Q: What chemical problem does this site, on a toxin from Gammaproteobacteria, pose?

A: Its largely helical surface mixes hydrophobic side chains with charged ones, so a binder must cover greasy patches without stranding charges away from water or partners. All structures and outcomes here are computational predictions, not measurements.

Q: The target sequence is: MARYKLSELAEEDLRLISAKTIEKWGLSQAKKYVSLLHETMIQIATTPTLGRNRPELFETARSFPAQKHIVYYWQTEAGIEVARILHQRMDVLIAFE

The starting minibinder, 89 residues long, is: MTLEFLFFEIEILALAMEPAKEGSPEELKEFKALYAEFLKSRKKNPDDEEALEKAYRKFLKKLEKFFKKNGASEKEFQKMMKKIFRKRQ

The predicted pose of the binder on its target:
């Protein structure tokens, strides 16, 4: 059964996304948004090759869009591990430094 | 990570954000310390769902004590918990 695991940095990313969404649109919208992110991460865990290769970030890196964010991850035996969840407009090279 | 636990964490985060609107700086600092302790407990066994549930229940007990210490009645606490965690109950 394919699973995704959040790295410590990805957990912080998701907490920040949740906090901003709660502040701007409320708890109900935050839950809806996070459920869409969750569904996308399940899809990636099921078929890790869906994301494009991103070797300039790190050797096994892949990325896949999820709503207004991009999920950065690598494949594992059980599915994937999510490295970061960053806003689509963020300069990813700075985020991985 | 299940969607149910993601929702619990969002609900706890929303609760943490409410004291910032109305509470004193000291109460907010104390609440943030409780929340940080909960996150630390969560990290010990991140793939063990029973351990996560136990960490959650322990946090709820400490949260109840915190609100009662800072003047919340039992009714006010239960109303707040039902509002935040209604989906599980």

Each round mutates the best design so far. What's the binding verdict on E11K+L13V+K43H?

A: Unfavorable: weaker predicted binding. Originally, binder E11 forms a salt bridge with target K31, binder L13 rests against target S18, A19 and I22, and binder K43 grazes target E8. The variant cannot be placed reliably, and this round alone cannot assign blame.

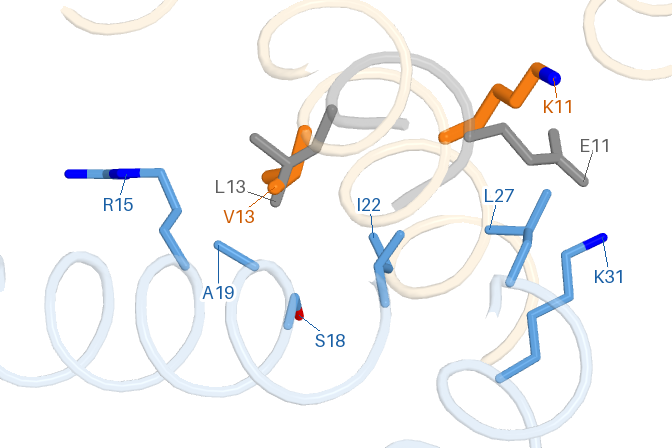
L13V and E11K near target S18, A19, I22 and K31, with old side chains gray, new ones orange and target residues blue. Only one of the repeated predictions is pictured each time, with dashes for its possible hydrogen bonds; a bond that most other predictions lack is treated as absent in the text.

Q: Tell me what K43H alone does to affinity.

A: It leaves predicted affinity about unchanged. In the binder's second helix, histidine trades lysine's glancing contact with target E8 for a hydrogen bond to target E11, which may only repay the cost of displacing water.

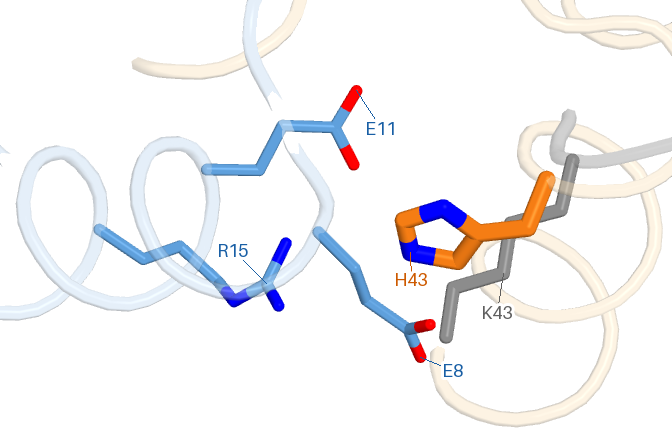
K43H beside target E8, E11 and R15.

Q: Before I put E11K on the order sheet, does it hurt binding?

A: Yes, predicted binding suffers badly, and no reliable pose emerges. This first-helix glutamate pairs with target K31, so lysine probably turns attraction into repulsion.

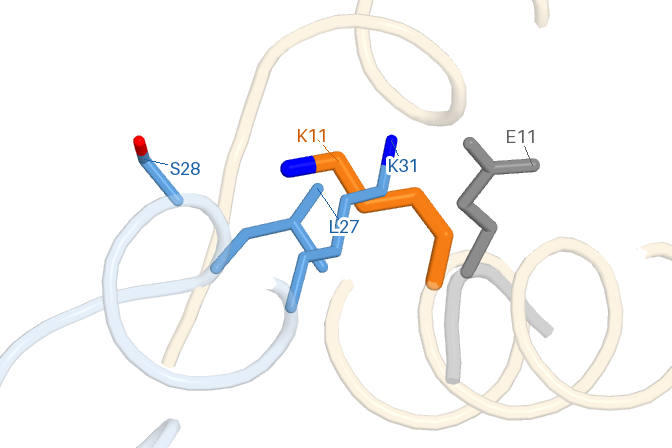
E11K, overlaid on the earlier pose, near target L27, S28 and K31.

Q: Characterise the binding outcome of M1H+A14I+R42K.

A: Severely impaired binding is predicted. Beforehand, binder M1 lies against target Y4, binder A14 skims target I22 and L27, and binder R42 pairs with target E11 near the like-charged target R15. Isoleucine might crowd alanine's space, but the variant's placement is uncertain and no mutation is isolated.

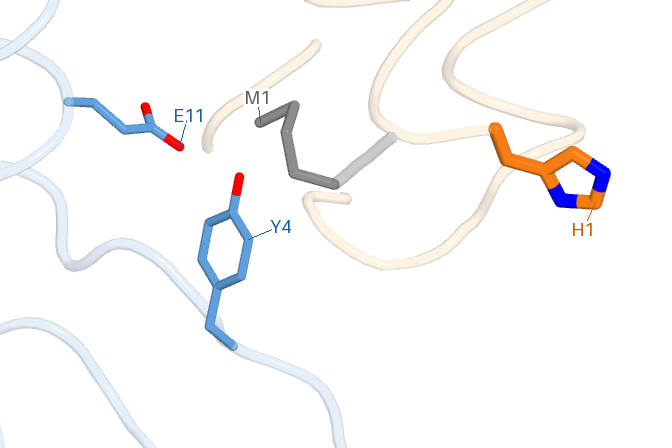
M1H, overlaid on the earlier pose, with target Y4 and E11.

Q: Is the I10V variant worse at binding than the best design so far?

A: No, it is predicted to be equivalent. The smaller valine keeps this first-helix position against target I22, K31 and V34 and adds A30, suggesting that isoleucine's extra carbon is dispensable. The starting design stays.

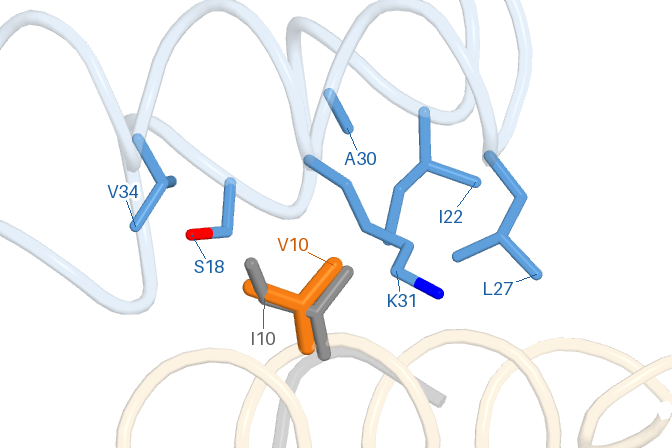
I10V among target I22, A30, K31 and V34.

Q: What's the verdict on K43H+P46R+G71A?

A: Favorable: stronger predicted binding, and all three carry forward. Binder H43 contacts target E8 and hydrogen-bonds to target E11. In a binder loop, R46 gains a salt bridge to target E81 where proline had no steady contact, though it also nears positive target K5. Loop position 71 stays off the interface. Elsewhere, binder D47 meets target K5, and binder R86 approaches the like-charged target K31. Since K43H alone is neutral, the gain presumably involves the other mutations.

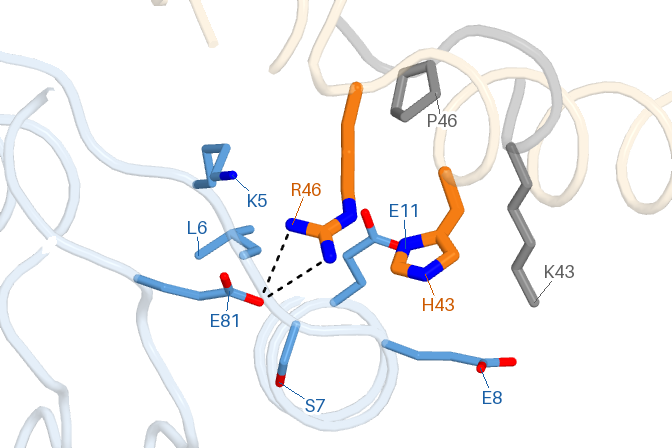
K43H and P46R near target K5, E8, E11 and E81.

Q: What does L13F do to affinity?

A: It lowers predicted affinity sharply, leaving no dependable pose. Leucine in the first helix fits against target R15, S18, A19 and I22, where a rigid aromatic ring may be too bulky.

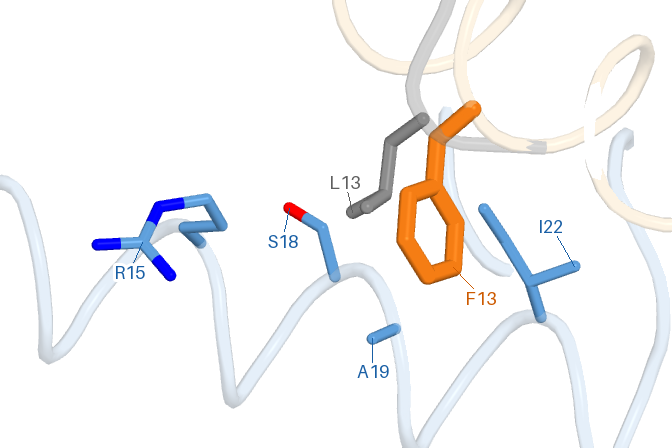
L13F beside target R15, S18, A19 and I22.

Q: Before I order I10V in this newer background, does it hurt binding?

A: No, the prediction is essentially neutral. Valine loses target A30 but keeps I22, K31 and V34. Binder E11 gains contact with target L27, and binder E49 pairs with target R3. The mutation is not kept.

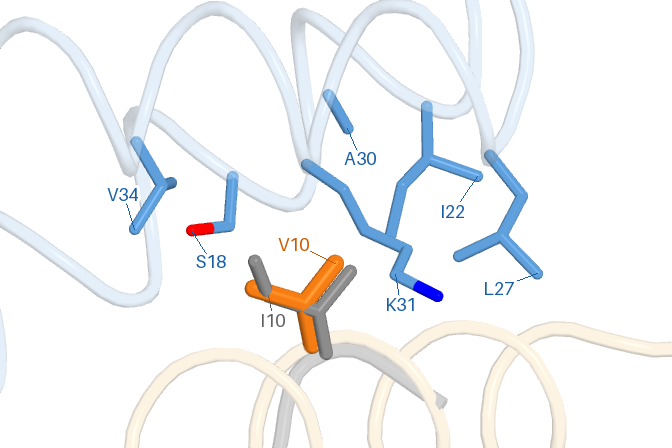
I10V with target I22, L27, A30, K31 and V34.

Q: Characterise the outcome of R46N.

A: Essentially unchanged binding is predicted, so arginine stays. Asparagine gives up the salt bridge to target E81 but contacts target K5 without a like charge and hydrogen-bonds to the backbone of target L6. Binder M1 also gains a backbone hydrogen bond with target Y4. These exchanges plausibly cancel.

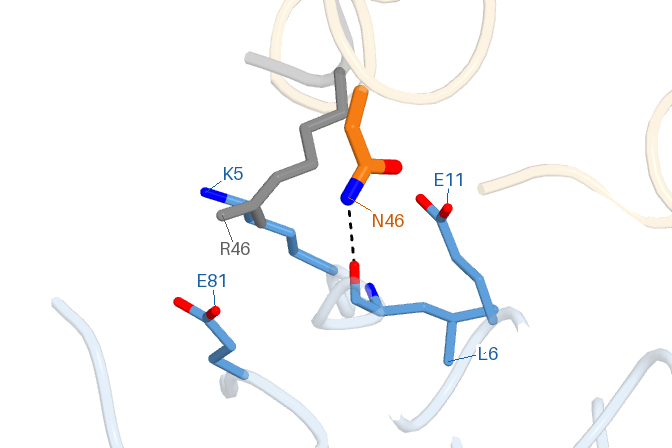
R46N near target K5, L6 and E81.

Q: Is the P19V variant worse at binding than the best design so far?

A: No, it is predicted to be far better, and P19V is kept. Neither residue touches the target steadily, so contacts don't explain this. Proline lacks the backbone amide hydrogen used in helical bonding, and replacing it may steady the first helix, which carries much of the interface.

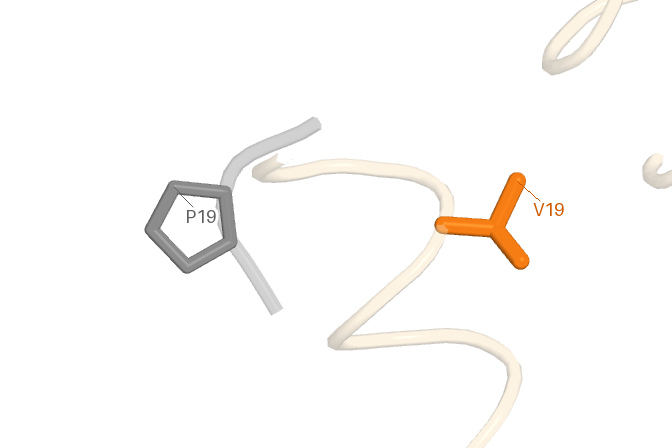
P19V, with the old binder overlaid on the new pose.

Q: What's the binding verdict on L6F?

A: Unfavorable: much weaker predicted binding. Binder L6, in the first helix, sits against target V34 and H38. Phenylalanine keeps both and also reaches target Y4, L6 and L14, while binder R46 loses its proximity to target K5. The added contacts don't explain the loss, though the larger ring may strain the fit.

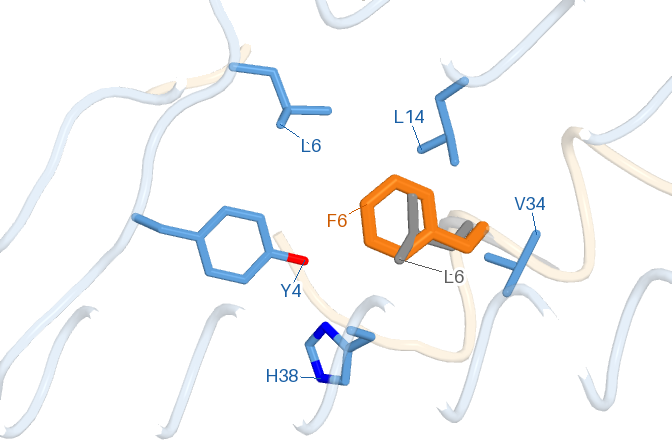
L6F among target Y4, L6, L14, V34 and H38.

Q: Tell me what L13F does to affinity with P19V in place.

A: It again lowers predicted affinity sharply. Of leucine's target partners R15, S18, A19 and I22, phenylalanine retains only A19. Binder M17 also loses target A19, and binder H43 no longer rests against target E11, suggesting that the ring disturbs the surrounding interface.

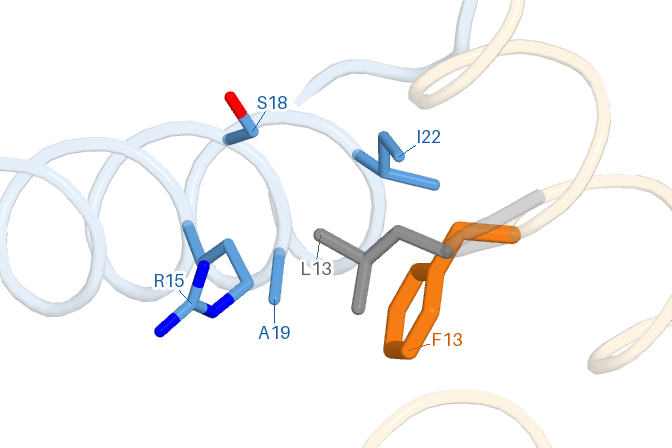
L13F with target R15, S18, A19 and I22.

Q: Before F7K+E11L+H43W goes on the order sheet, does it hurt binding?

A: Yes, predicted binding suffers greatly, with no trustworthy pose. The mutations remove binder F7's ring from target K31 and S35, binder E11's charge from target K31, and the histidine that hydrogen-bonds to target E11. A new lysine near target K31 could add repulsion, but the effects cannot be separated.

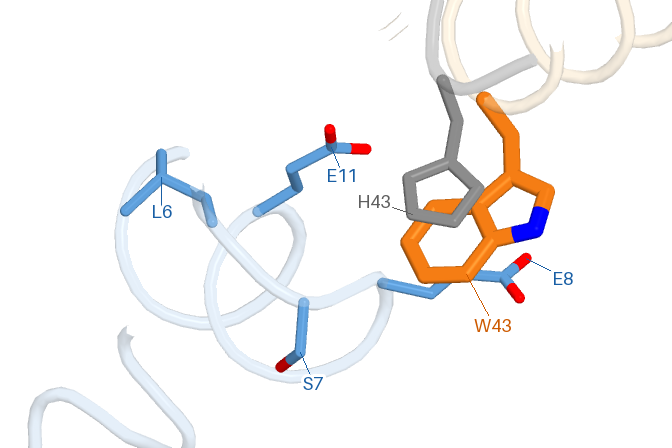
H43W, overlaid on the earlier pose, near target E8 and E11.

Q: Characterise the binding outcome of L6H+F7S+I10V.

A: Heavily impaired binding is predicted, and the new contacts are uncertain. The original first-helix residues together cover target I22, A30, K31, V34, S35 and H38. Because I10V alone is tolerated earlier, the polar replacements at binder positions 6 and 7 are the likelier culprits.

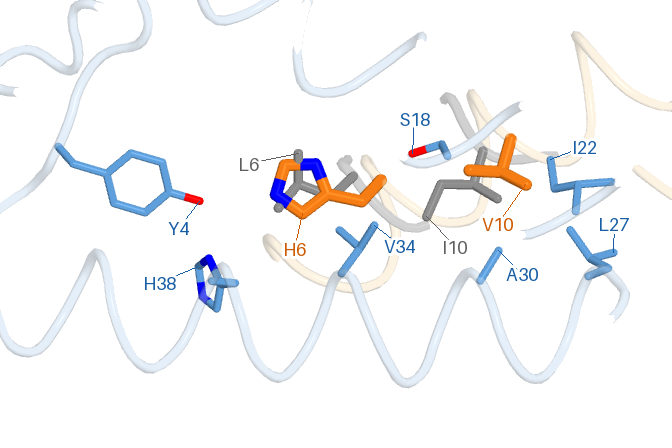
I10V and L6H, overlaid on the earlier pose, near target I22, V34 and H38.

Q: Is R42Y+R46K+D47Y worse at binding than the best design so far?

A: Yes, it is predicted to be worse. The tyrosines give up salt bridges from binder R42 to target E11 and from binder D47 to target K5, although Y42 still brushes its partner and Y47 stays in contact. Binder K46 pairs with target E11 instead of E81. Binder E9 gains a salt bridge to target R15, while binder L39 and H43 lose contacts. The new pairings apparently fail to cover the losses.

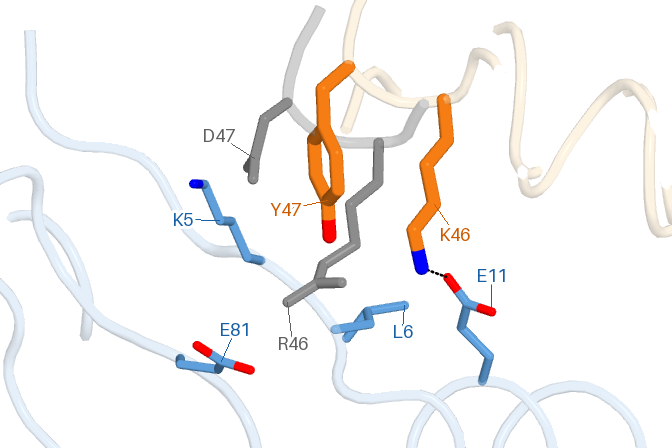
R46K and D47Y near target K5, L6, E11 and E81.

Q: What's the verdict on I10V+E11N+D47V?

A: Indifferent: no real change in predicted binding, so none is kept. Binder V10 holds target K31 and V34 but loses I22 and A30. Binder V47 touches target K5 without the salt bridge. Binder N11 hydrogen-bonds to target K31, which also gains a backbone hydrogen bond with binder R86. In this combination, a neutral polar partner for that lysine seems sufficient.

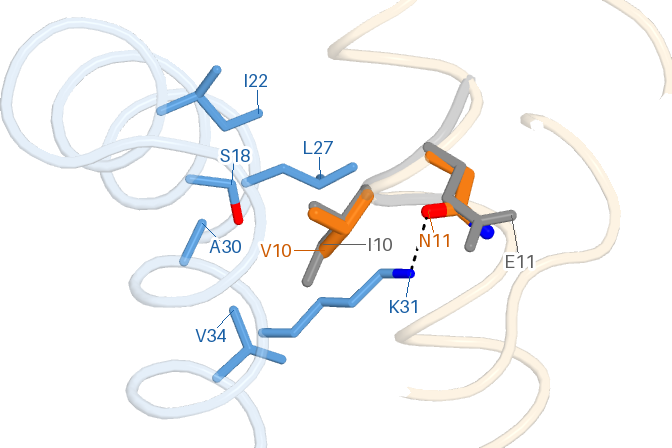
I10V and E11N near target I22, A30, K31 and V34.

Q: Tell me what L39A does to affinity.

A: It raises predicted affinity and carries forward. Second-helix leucine leans on target R15, whereas alanine makes no lasting contact. Binder R42 and H43 lose their polar links to target E11, and H43 leaves target E8. Meanwhile, binder M1 gains target L6, and binder I10 and F85 gain target L27. Trimming the side chain may let the binder settle onto hydrophobic surface.

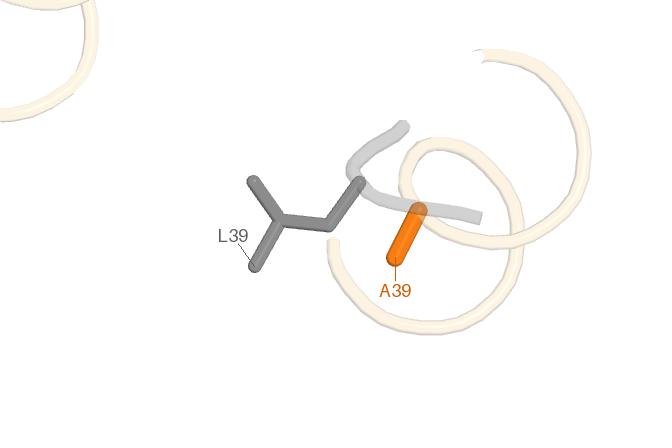
L39A, with the old binder overlaid on the new pose.

Q: Which design is best overall?

A: The one carrying P19V+L39A+K43H+P46R+G71A, predicted to bind far better than the start, with a confidently modelled interface: MTLEFLFFEIEILALAMEVAKEGSPEELKEFKALYAEFAKSRHKNRDDEEALEKAYRKFLKKLEKFFKKNAASEKEFQKMMKKIFRKRQ

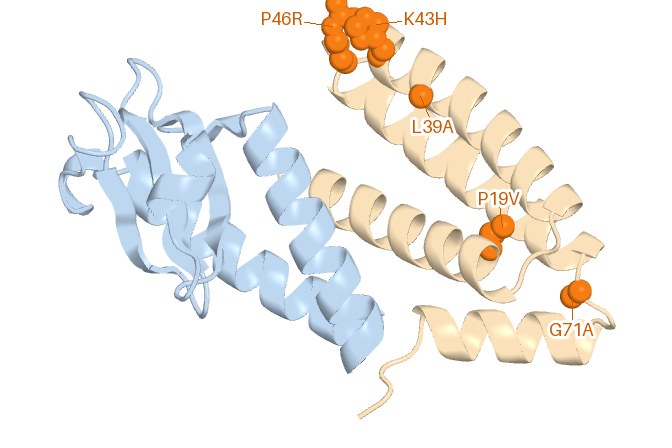
The final complex, with the target pale blue, the binder pale orange and side chains that differ from the start as orange spheres.

Q: What does this target want from a binder?

A: The predictions favor a hydrophobic helical face. Binder L3, L6, F7 and I10 cover the target stretch of K31, V34, S35 and H38, while binder L13, A14 and M17 gather around target I22. Binder M1 meets target Y4 and L6, and binder F85 meets target L27.

On the binder, they favor leucine over phenylalanine at 6 and 13, accept isoleucine or valine at 10, and prefer a partner for target K31 at 11, either glutamate or possibly asparagine. They also favor valine over proline at 19 and alanine over leucine at 39, though neither replacement steadily touches the target. They argue against a positive charge at 11, probably against making 6 and 7 polar together, and against assuming that extra contacts improve a design.